The target is a bacterial response regulator: MATISVLLVDDEEEFLAFLKARLEGRGLNMFSAVNGLEALKTMDEHRIDVVVLDVRMPGMGGLEILRKTKQKHPLVEVILLSGHATVESAVEGLKLGAFDYVTKPSDISELVEKIKAAYARKETTEEKIRKARLDRIVRHPLAVFDEEE

The starting design is a 93-residue minibinder: GEEEKQRAFQKAVREQLEKVERKVKEKEAAGVSDEDEDLRLFRANRDMLRRILRENLTPREAKEAIKKVDDPLERKSLKLGLKSLLKEIRYNQ

Predicted complex (target, then binder):
């Protein structure tokens, strides 16, 4: 539990502080960002496993942040926070690779369970990549060096 | 107008109350303790939303009612919930 690093992204600082404190009480390692640029910088500077991302934000919106996150940090899992008016955008986010969405008001237990599930998917994906790399080396050990020589 | 905005506000409050009431019933059925922080906050939100509908409070009056809530955690949860709800409401310009 203490090993899951979560980044909250929302333009409302008071909401971030409130949600961060409640999630830290559940054993998560928490980071926060008030916009997309700060979020991407945080992902560059820290190992982030899961991003919890508000769909509606001024400037770079949640779906654009999701797209950039998947482009730059493809193994990071994204959970979208959606209000009633943004459910359709959250569903579009699933098509863009978000793990899931949670509606507001946020049920902390539900959010924690989805964060854990997203982390499990991340770990599964990392294991598949590791296994595929190992299989390639075992099957074709000399092929790895052919292009350099 | 102001009447349209109040009707939109009351409608949004009704929809939010339905969600909050379902969550409270879910947690109670699961045997969640009355001391549980999530349940306490959902109940506080349920009670305030019920009051807003019962008294036909405007957004300003709802903010004032929330300021009078004694528990700091409940007060902050209610304040942030109202702010989020108002942000979600679409007004014609």
């Amino acid at each position: 539990m203490a090993t899951i690093s979560v980044l909250l992204v929302d333009d409302e600082e008071e909401f971030l502080a409130f949600l961060k404190a409640r999630l830290e009480g559940r054993g998560l390692n928490m980071f926060s960002a008030v916009n997309g640029l700060e979020a991407l910088k945080t992902m560059d500077e820290h190992r982030i496993d899961v991003v919890v991302l508000d769909v509606r934000m001024p400037g770079m919106g949640g779906l654009e942040i999701l797209r950039k996150t998947k482009q730059k940090h493809p193994l990071v899992e994204v959970i979208l926070l959606s209000g009633h008016a943004t459910v359709e955008s959250a569903v579009e986010g699933l098509k863009l690779g978000a793990f899931d969405y949670v509606t507001k008001p946020s049920d902390i237990s539900e959010l924690v369970e989805k964060i854990k599930a997203a982390y499990a998917r991340k770990e599964t994906t990392e294991e598949k990549i590791r296994k595929a790399r190992l299989d390639r080396i075992v099957r074709h050990p000399l092929a790895v060096f052919d292009e350099e020589e | 107008g102001e009447e349209e905005k109040q009707r939109a506000f009351q409608k949004a409050v009704r929809e939010q109350l339905e969600k909050v009431e379902r969550k409270v019933k879910e947690k109670e059925a699961a045997g969640v303790s009355d001391e549980d922080e999530d349940l306490r906050l959902f109940r506080a939100n349920r009670d305030m939303l019920r009051r807003i509908l019962r008294e036909n409070l405007t957004p300003r009056e709802a903010k004032e009612a929330i300021k009078k809530v004694d528990d700091p955690l409940e007060r902050k949860s209610l304040k942030l919930g109202l702010k989020s709800l108002l942000k979600e409401i679409r007004y014609n310009q």

The site on the target combines a helical face carrying Phe15, Phe18 and Arg22, an acidic cluster of Asp10, Asp11 and Asp54, and loops around His84 and Pro105. The binder meets it with helices 1, 2 and 4. All structures and outcomes here are computed, and none has been checked by experiment.

Each design is compared with the template, the best design so far. Substituted residues always belong to the binder, and the partners they contact belong to the target.

Problem: In helix 4, Lys76 rests on the target's Phe18, while Glu88 touches Gly83 and hydrogen-bonds to the Ala85 backbone. What does Lys76→Arg/Glu88→Pro do?

Solution: The design scores below the template. Arg76 still reaches Phe18, but Pro88 has no lasting partner. Proline cannot make that side-chain hydrogen bond and may also distort the helix.

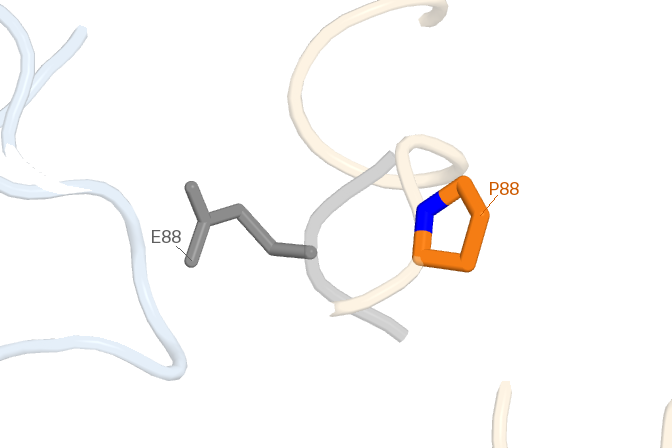
Glu88→Pro, with the old binder overlaid on the new pose and no target residue near enough to draw; close-ups show old side chains gray, new ones orange and target residues blue. Throughout, dashed lines are the polar contacts of just the one model drawn; the text follows the consensus of the predictions, so the two can differ.

Problem: Asp38 in helix 2 pairs with the target's Arg22 and Arg26 but lies near the acidic Asp107. Leu73 in helix 4 contacts Phe18. How does Asp38→Asn/Leu73→Phe fare?

Solution: The modelled interface improves, and this becomes the template. Asn38 trades salt bridges for hydrogen bonds to Arg22, Asp107 and the Ile108 backbone, while Phe73 covers both Phe18 and Arg22. Relieved repulsion and broader packing could each contribute.

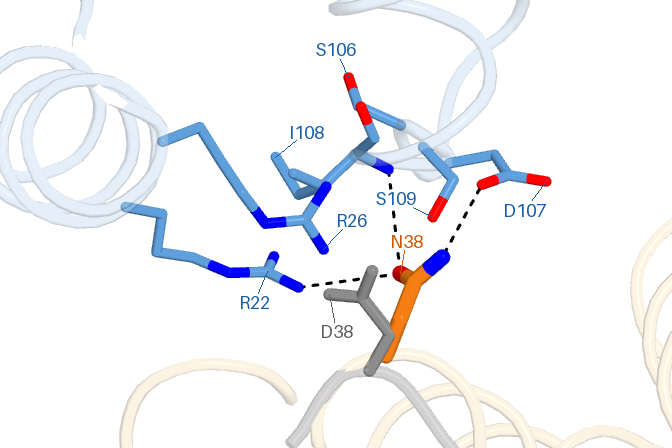
Asp38→Asn with the target's Arg22, Arg26 and Asp107.

Problem: Asn45 in helix 2 grazes the target's Pro105, and Glu88 sits against Gly83, near Asp54. What follows from Asn45→Asp/Glu88→Arg?

Solution: It comes out far behind in the prediction. Asp45 loses touch with the target, Arg88 only brushes His84, and the binder's Glu15 lets go of that histidine. Reversing the charge near Asp54 yields no salt bridge and may unsettle the His84 loop.

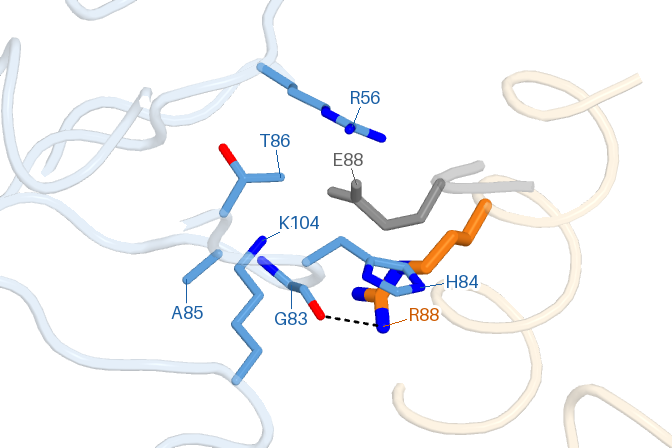
Glu88→Arg with the target's Arg56, Gly83 and His84.

Problem: Lys79 in helix 4 forms a salt bridge with the target's Glu14, and Glu88 lies on Gly83. Is Lys79→Arg/Glu88→Ile favored?

Solution: The calculation strongly disfavors it. Arg79 keeps the bridge and Ile88 packs against Gly83 and His84, but the binder's Glu15 loses its hydrogen bond to His84. A branched hydrophobe may suit this polar loop poorly, though the contacts hardly explain so large a drop.

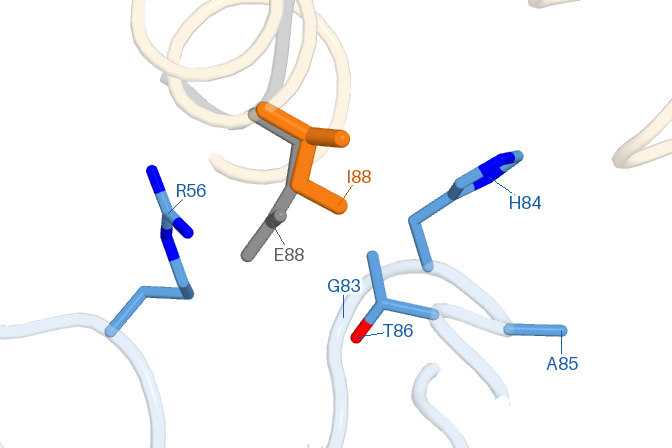
Glu88→Ile with the target's Gly83, His84 and Ala85.

Problem: Leu80 in helix 4 nestles against the target's Glu14, Phe15 and Phe18, with Glu88 farther along at Gly83. What about Leu80→Glu/Glu88→Ile?

Solution: The design scores far below the template, and the model cannot place the binder reliably. A carboxylate between aromatic rings and beside Glu14 is probably costly, although Ile88 may share the blame.

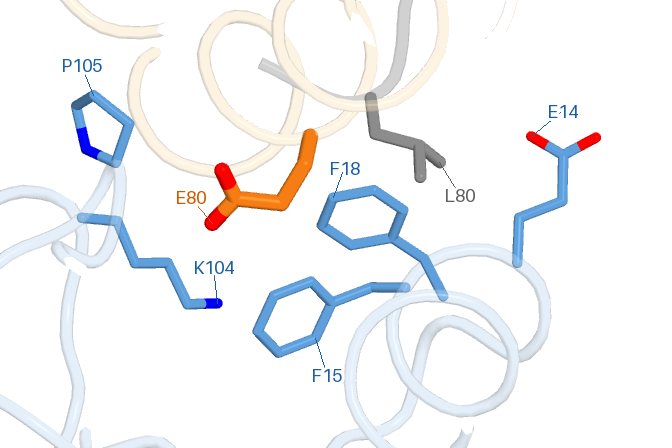
Leu80→Glu with the target's Glu14, Phe15 and Phe18.

Problem: Lys19 in helix 1 just reaches the target's His84, and Gly81 in helix 4 has no regular partner. How does Lys19→Tyr/Gly81→Ala compare?

Solution: It comes out ahead in the prediction, and both substitutions are carried forward. Tyr19 packs against Thr103 and hydrogen-bonds to the backbone of Thr103 and Pro105, plausibly anchoring helix 1. Ala81 only skims Pro105 but may steady its own helix. The binder's Ser84 also gains a hydrogen bond to the target's Lys104.

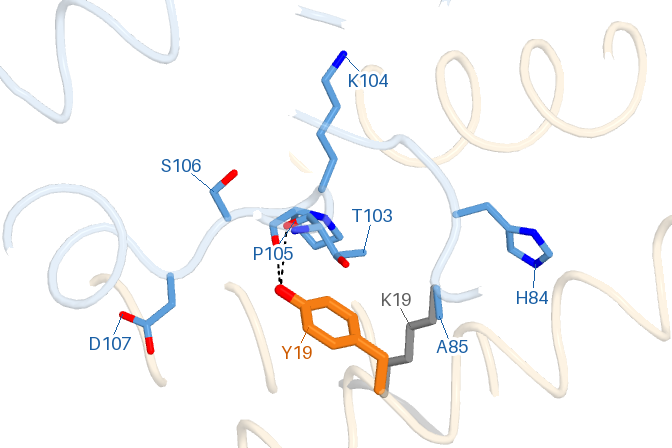
Lys19→Tyr with the target's His84, Thr103 and Pro105.

Problem: Tyr19 now bonds to the target's backbone at Thr103 and Pro105, while Leu80 lies against Phe15 and Phe18. What happens with Tyr19→Leu/Leu80→Tyr?

Solution: The modelled interface deteriorates sharply. Leu19 still touches Thr103 but has no hydroxyl for hydrogen bonding. Tyr80 keeps leucine's neighbors, though its larger ring may crowd them. Either change could be responsible.

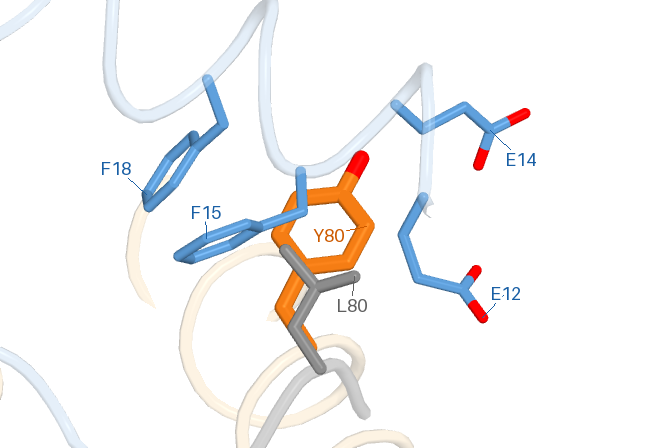
Leu80→Tyr with the target's Glu14, Phe15 and Phe18.

Problem: In this template, Lys76 touches the target's Phe18 and pairs with Glu14, while Glu88 pairs with Arg56. What is expected of Lys76→Ile/Glu88→His?

Solution: The pair is expected to hurt. Ile76 retains the packing, and His88 hydrogen-bonds to His84, but both salt bridges disappear. The new bond may not make up for their combined loss.

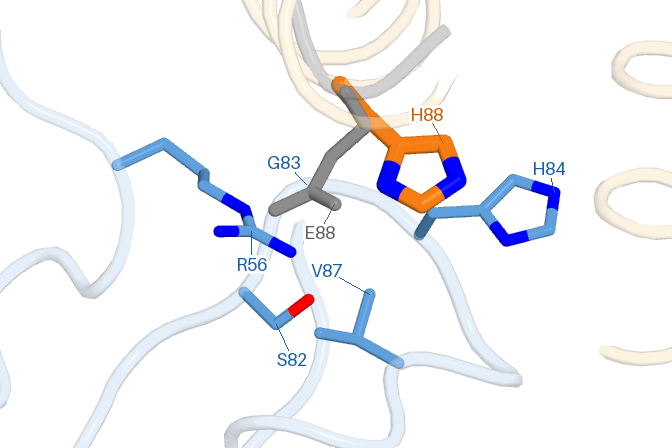
Glu88→His with the target's Arg56, Gly83 and His84.

Problem: Asn38 hydrogen-bonds to the target's Arg22, Ser109 and Ile108 backbone, and Asn45 lightly touches Pro105. Where does Asn38→Asp/Asn45→Asp land?

Solution: It scores about level with the template, which stays. Asp38 regains salt bridges to Arg22 and Arg26, perhaps offset by repulsion from Asp107, and Asp45 remains peripheral. This hints that Phe73 and Arg88 drove the earlier results involving positions 38 and 45.

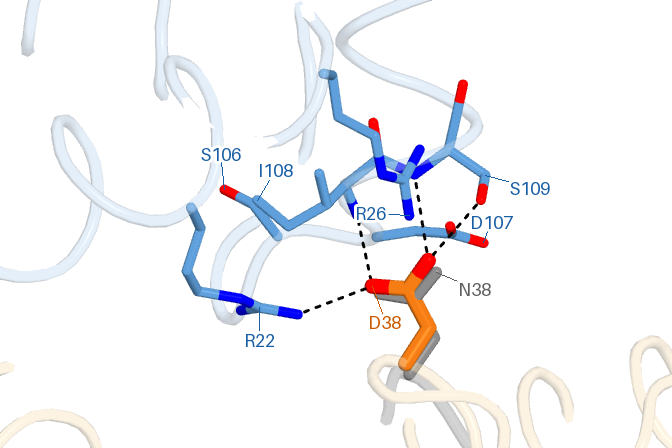
Asn38→Asp with the target's Arg22, Arg26 and Asp107.

Problem: Lys27 in helix 1 pairs with the target's Asp107, and Lys76 contacts Glu14 and Phe18. How does the model treat Lys27→Leu/Lys76→Pro?

Solution: The calculation disfavors it. Leu27 scarcely reaches Asp107 and Pro76 keeps only Phe18, so both salt bridges go. The binder's Phe73 also slips off Arg22, possibly because proline disturbs the nearby helical turn.

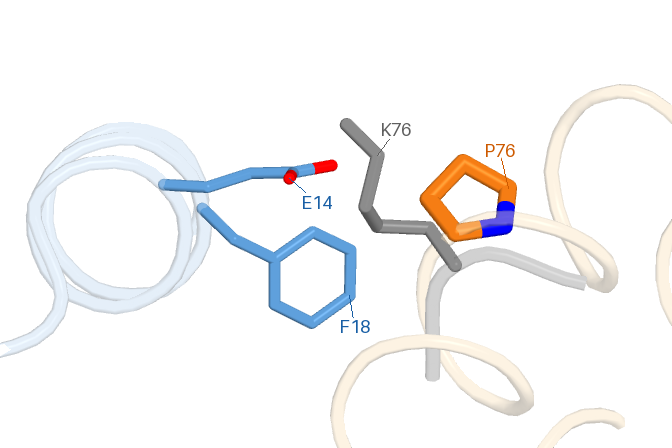
Lys76→Pro with the target's Glu14 and Phe18.

Problem: Glu15 in helix 1 hydrogen-bonds to the target's His84, and Lys83 in helix 4 pairs with Glu12. Does Glu15→Gln/Lys83→Ser change the picture?

Solution: The prediction hardly moves, and neither is kept. Gln15 preserves the His84 contacts, and Ser83 hydrogen-bonds to Glu12. Neutral polar groups appear sufficient at both positions.

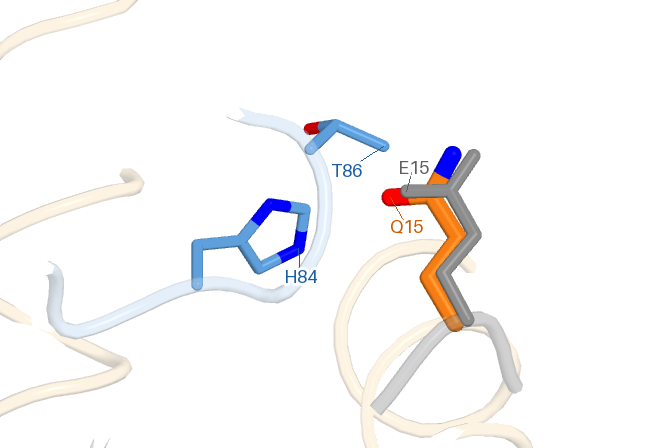
Glu15→Gln with the target's His84 and Thr86.

Problem: Asn38 bonds to the target's Arg22 and Ser109, while Lys76 spans Glu14 and Phe18. What does Asn38→Asp/Lys76→Leu bring?

Solution: It ties with the template, which is retained. Asp38 pairs with Arg22, and Leu76 packs against Glu14 and Phe18 without a salt bridge. Position 76 apparently can do without its charge, and leucine suits a helix better than isoleucine or proline.

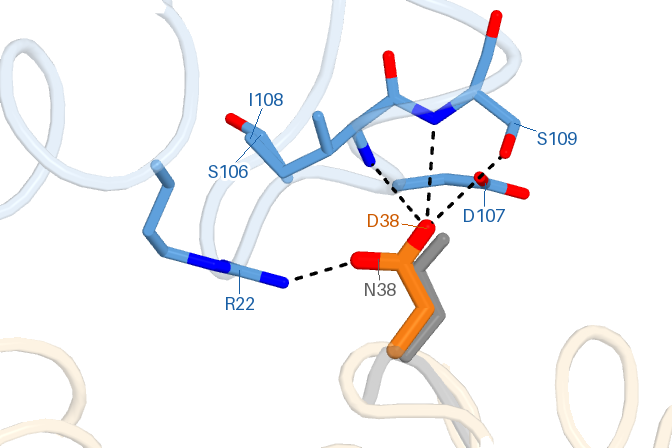
Asn38→Asp with the target's Arg22, Asp107 and Ser109.

Problem: Glu37 in helix 2 pairs with the target's Arg22, and Ser84 in helix 4 hydrogen-bonds to Lys104. How does Glu37→Tyr/Ser84→Lys turn out?

Solution: The design comes out behind in the prediction. Tyr37 finds no stable partner. Lys84 forms salt bridges with Asp10 and Asp54 but brings its charge close to Lys104. That repulsion and the lost Arg22 bridge may outweigh the gains.

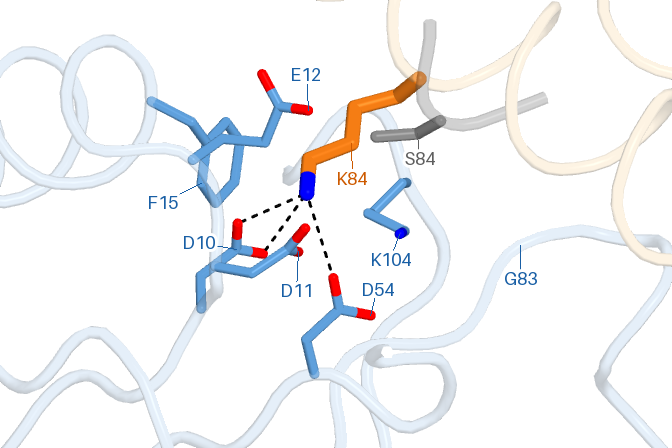
Ser84→Lys with the target's Asp10, Asp54 and Lys104.

Problem: Lys27 pairs with the target's Asp107, and Glu88 contacts Arg56, Gly83 and His84. What is the effect of Lys27→Leu/Glu88→Gln?

Solution: The modelled interface is about as good as before, and the template stands. Leu27 grazes Asp107, and Gln88 shifts to Thr86. Neither salt bridge seems essential, though the binder's Tyr19 and Val20 may compensate by packing on Pro105. Proline now looks the likelier culprit in the earlier Leu27 design.

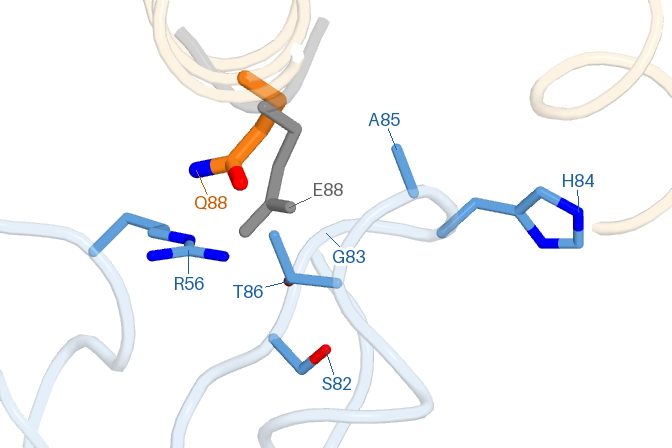
Glu88→Gln with the target's Arg56, His84 and Thr86.

Problem: Glu88 pairs with the target's Arg56, and Tyr91 in helix 4 leans on that same arginine. Will Glu88→Arg/Tyr91→Leu help or hurt?

Solution: It is expected to hurt. Leu91 still touches Arg56, but Arg88 keeps only Gly83, and the binder's Glu15 and Leu85 lose hold of His84. A positive charge near Arg56 may be unwelcome, though the two substitutions are not separated.

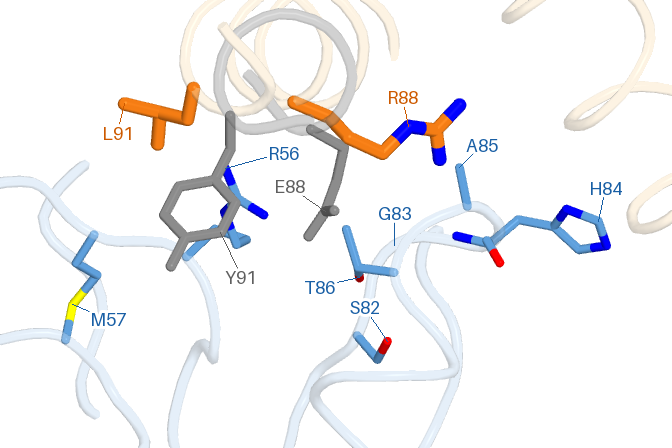
Glu88→Arg/Tyr91→Leu with the target's Arg56, Gly83 and His84.

Problem: Neither Lys63 in helix 3 nor Leu78 in helix 4 makes sustained contact with the target. What comes of Lys63→Met/Leu78→Val?

Solution: The design scores above the template and replaces it. Neither new residue engages the target. Elsewhere, the binder's Leu41 gains Pro105 and Lys87 gains Asp10, while Lys23 and Lys76 each lose a salt bridge. A shift in the binder's own packing is possible, but the contacts do not explain the gain.

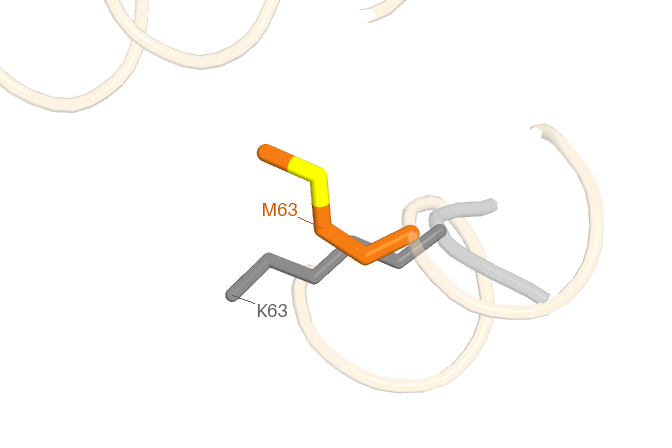
Lys63→Met, with no target residue near enough to draw.

Problem: Lys23 in helix 1 pairs with the target's Glu110, while Tyr91 rests on Arg56 and hydrogen-bonds to the Met57 backbone. How does Lys23→Arg/Tyr91→Gln score?

Solution: It scores about the same, so the template is unchanged. Arg23 maintains the bridge, and Gln91 stays against Arg56 without the Met57 bond, which therefore seems dispensable.

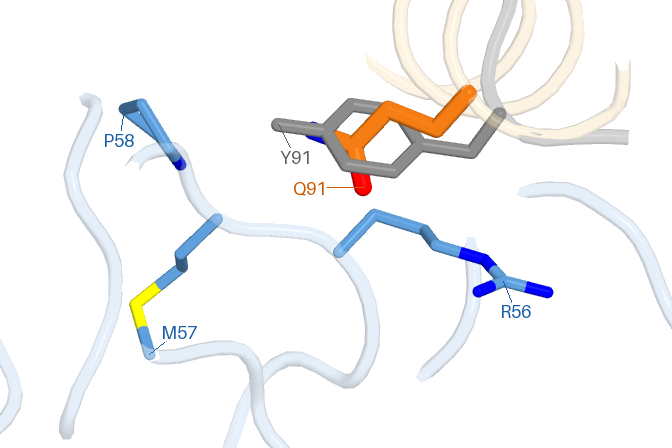
Tyr91→Gln with the target's Arg56, Met57 and Pro58.

The best design carries Lys19→Tyr/Asp38→Asn/Lys63→Met/Leu73→Phe/Leu78→Val/Gly81→Ala and comes out far ahead of the start, with a confidently predicted interface: GEEEKQRAFQKAVREQLEYVERKVKEKEAAGVSDEDENLRLFRANRDMLRRILRENLTPREAMEAIKKVDDPFERKSVKLALKSLLKEIRYNQ

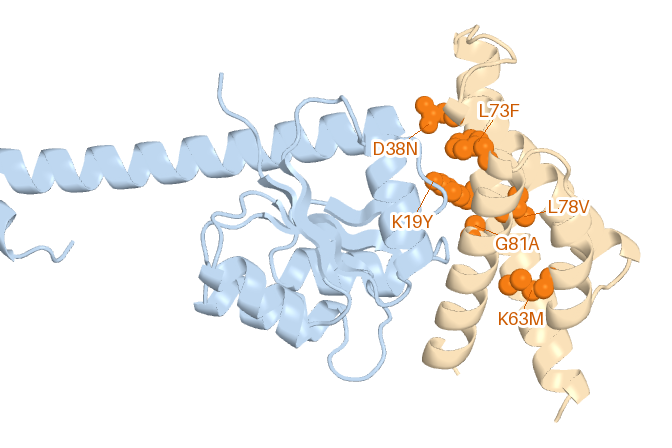
The final complex, with the target pale blue, the binder pale orange and side chains that differ from the start as orange spheres.

Because substitutions came in pairs, the lessons for single positions are inferences. The predictions favor hydrophobic cover for the target's Phe15 and Phe18, with leucine at binder position 80 and phenylalanine at 73. They also favor tyrosine at 19, reaching the target's backbone at Thr103 and Pro105, while the binder's Leu41 and Phe42 pack against that proline.

Around this core, the favored design matches the target's polar groups. Its Lys87 meets Asp10, Asp11 and Asp54, its Glu37 meets Arg22, and its small Ser84 bonds to Lys104. Position 38 accepts asparagine or aspartate, and 88 fares best as glutamate or glutamine. Several outer salt bridges, including those from 27, 76 and 83, appear optional.

The predictions argue against proline at 76 or 88, glutamate or tyrosine at 80, lysine at 84, and arginine, isoleucine or histidine at 88.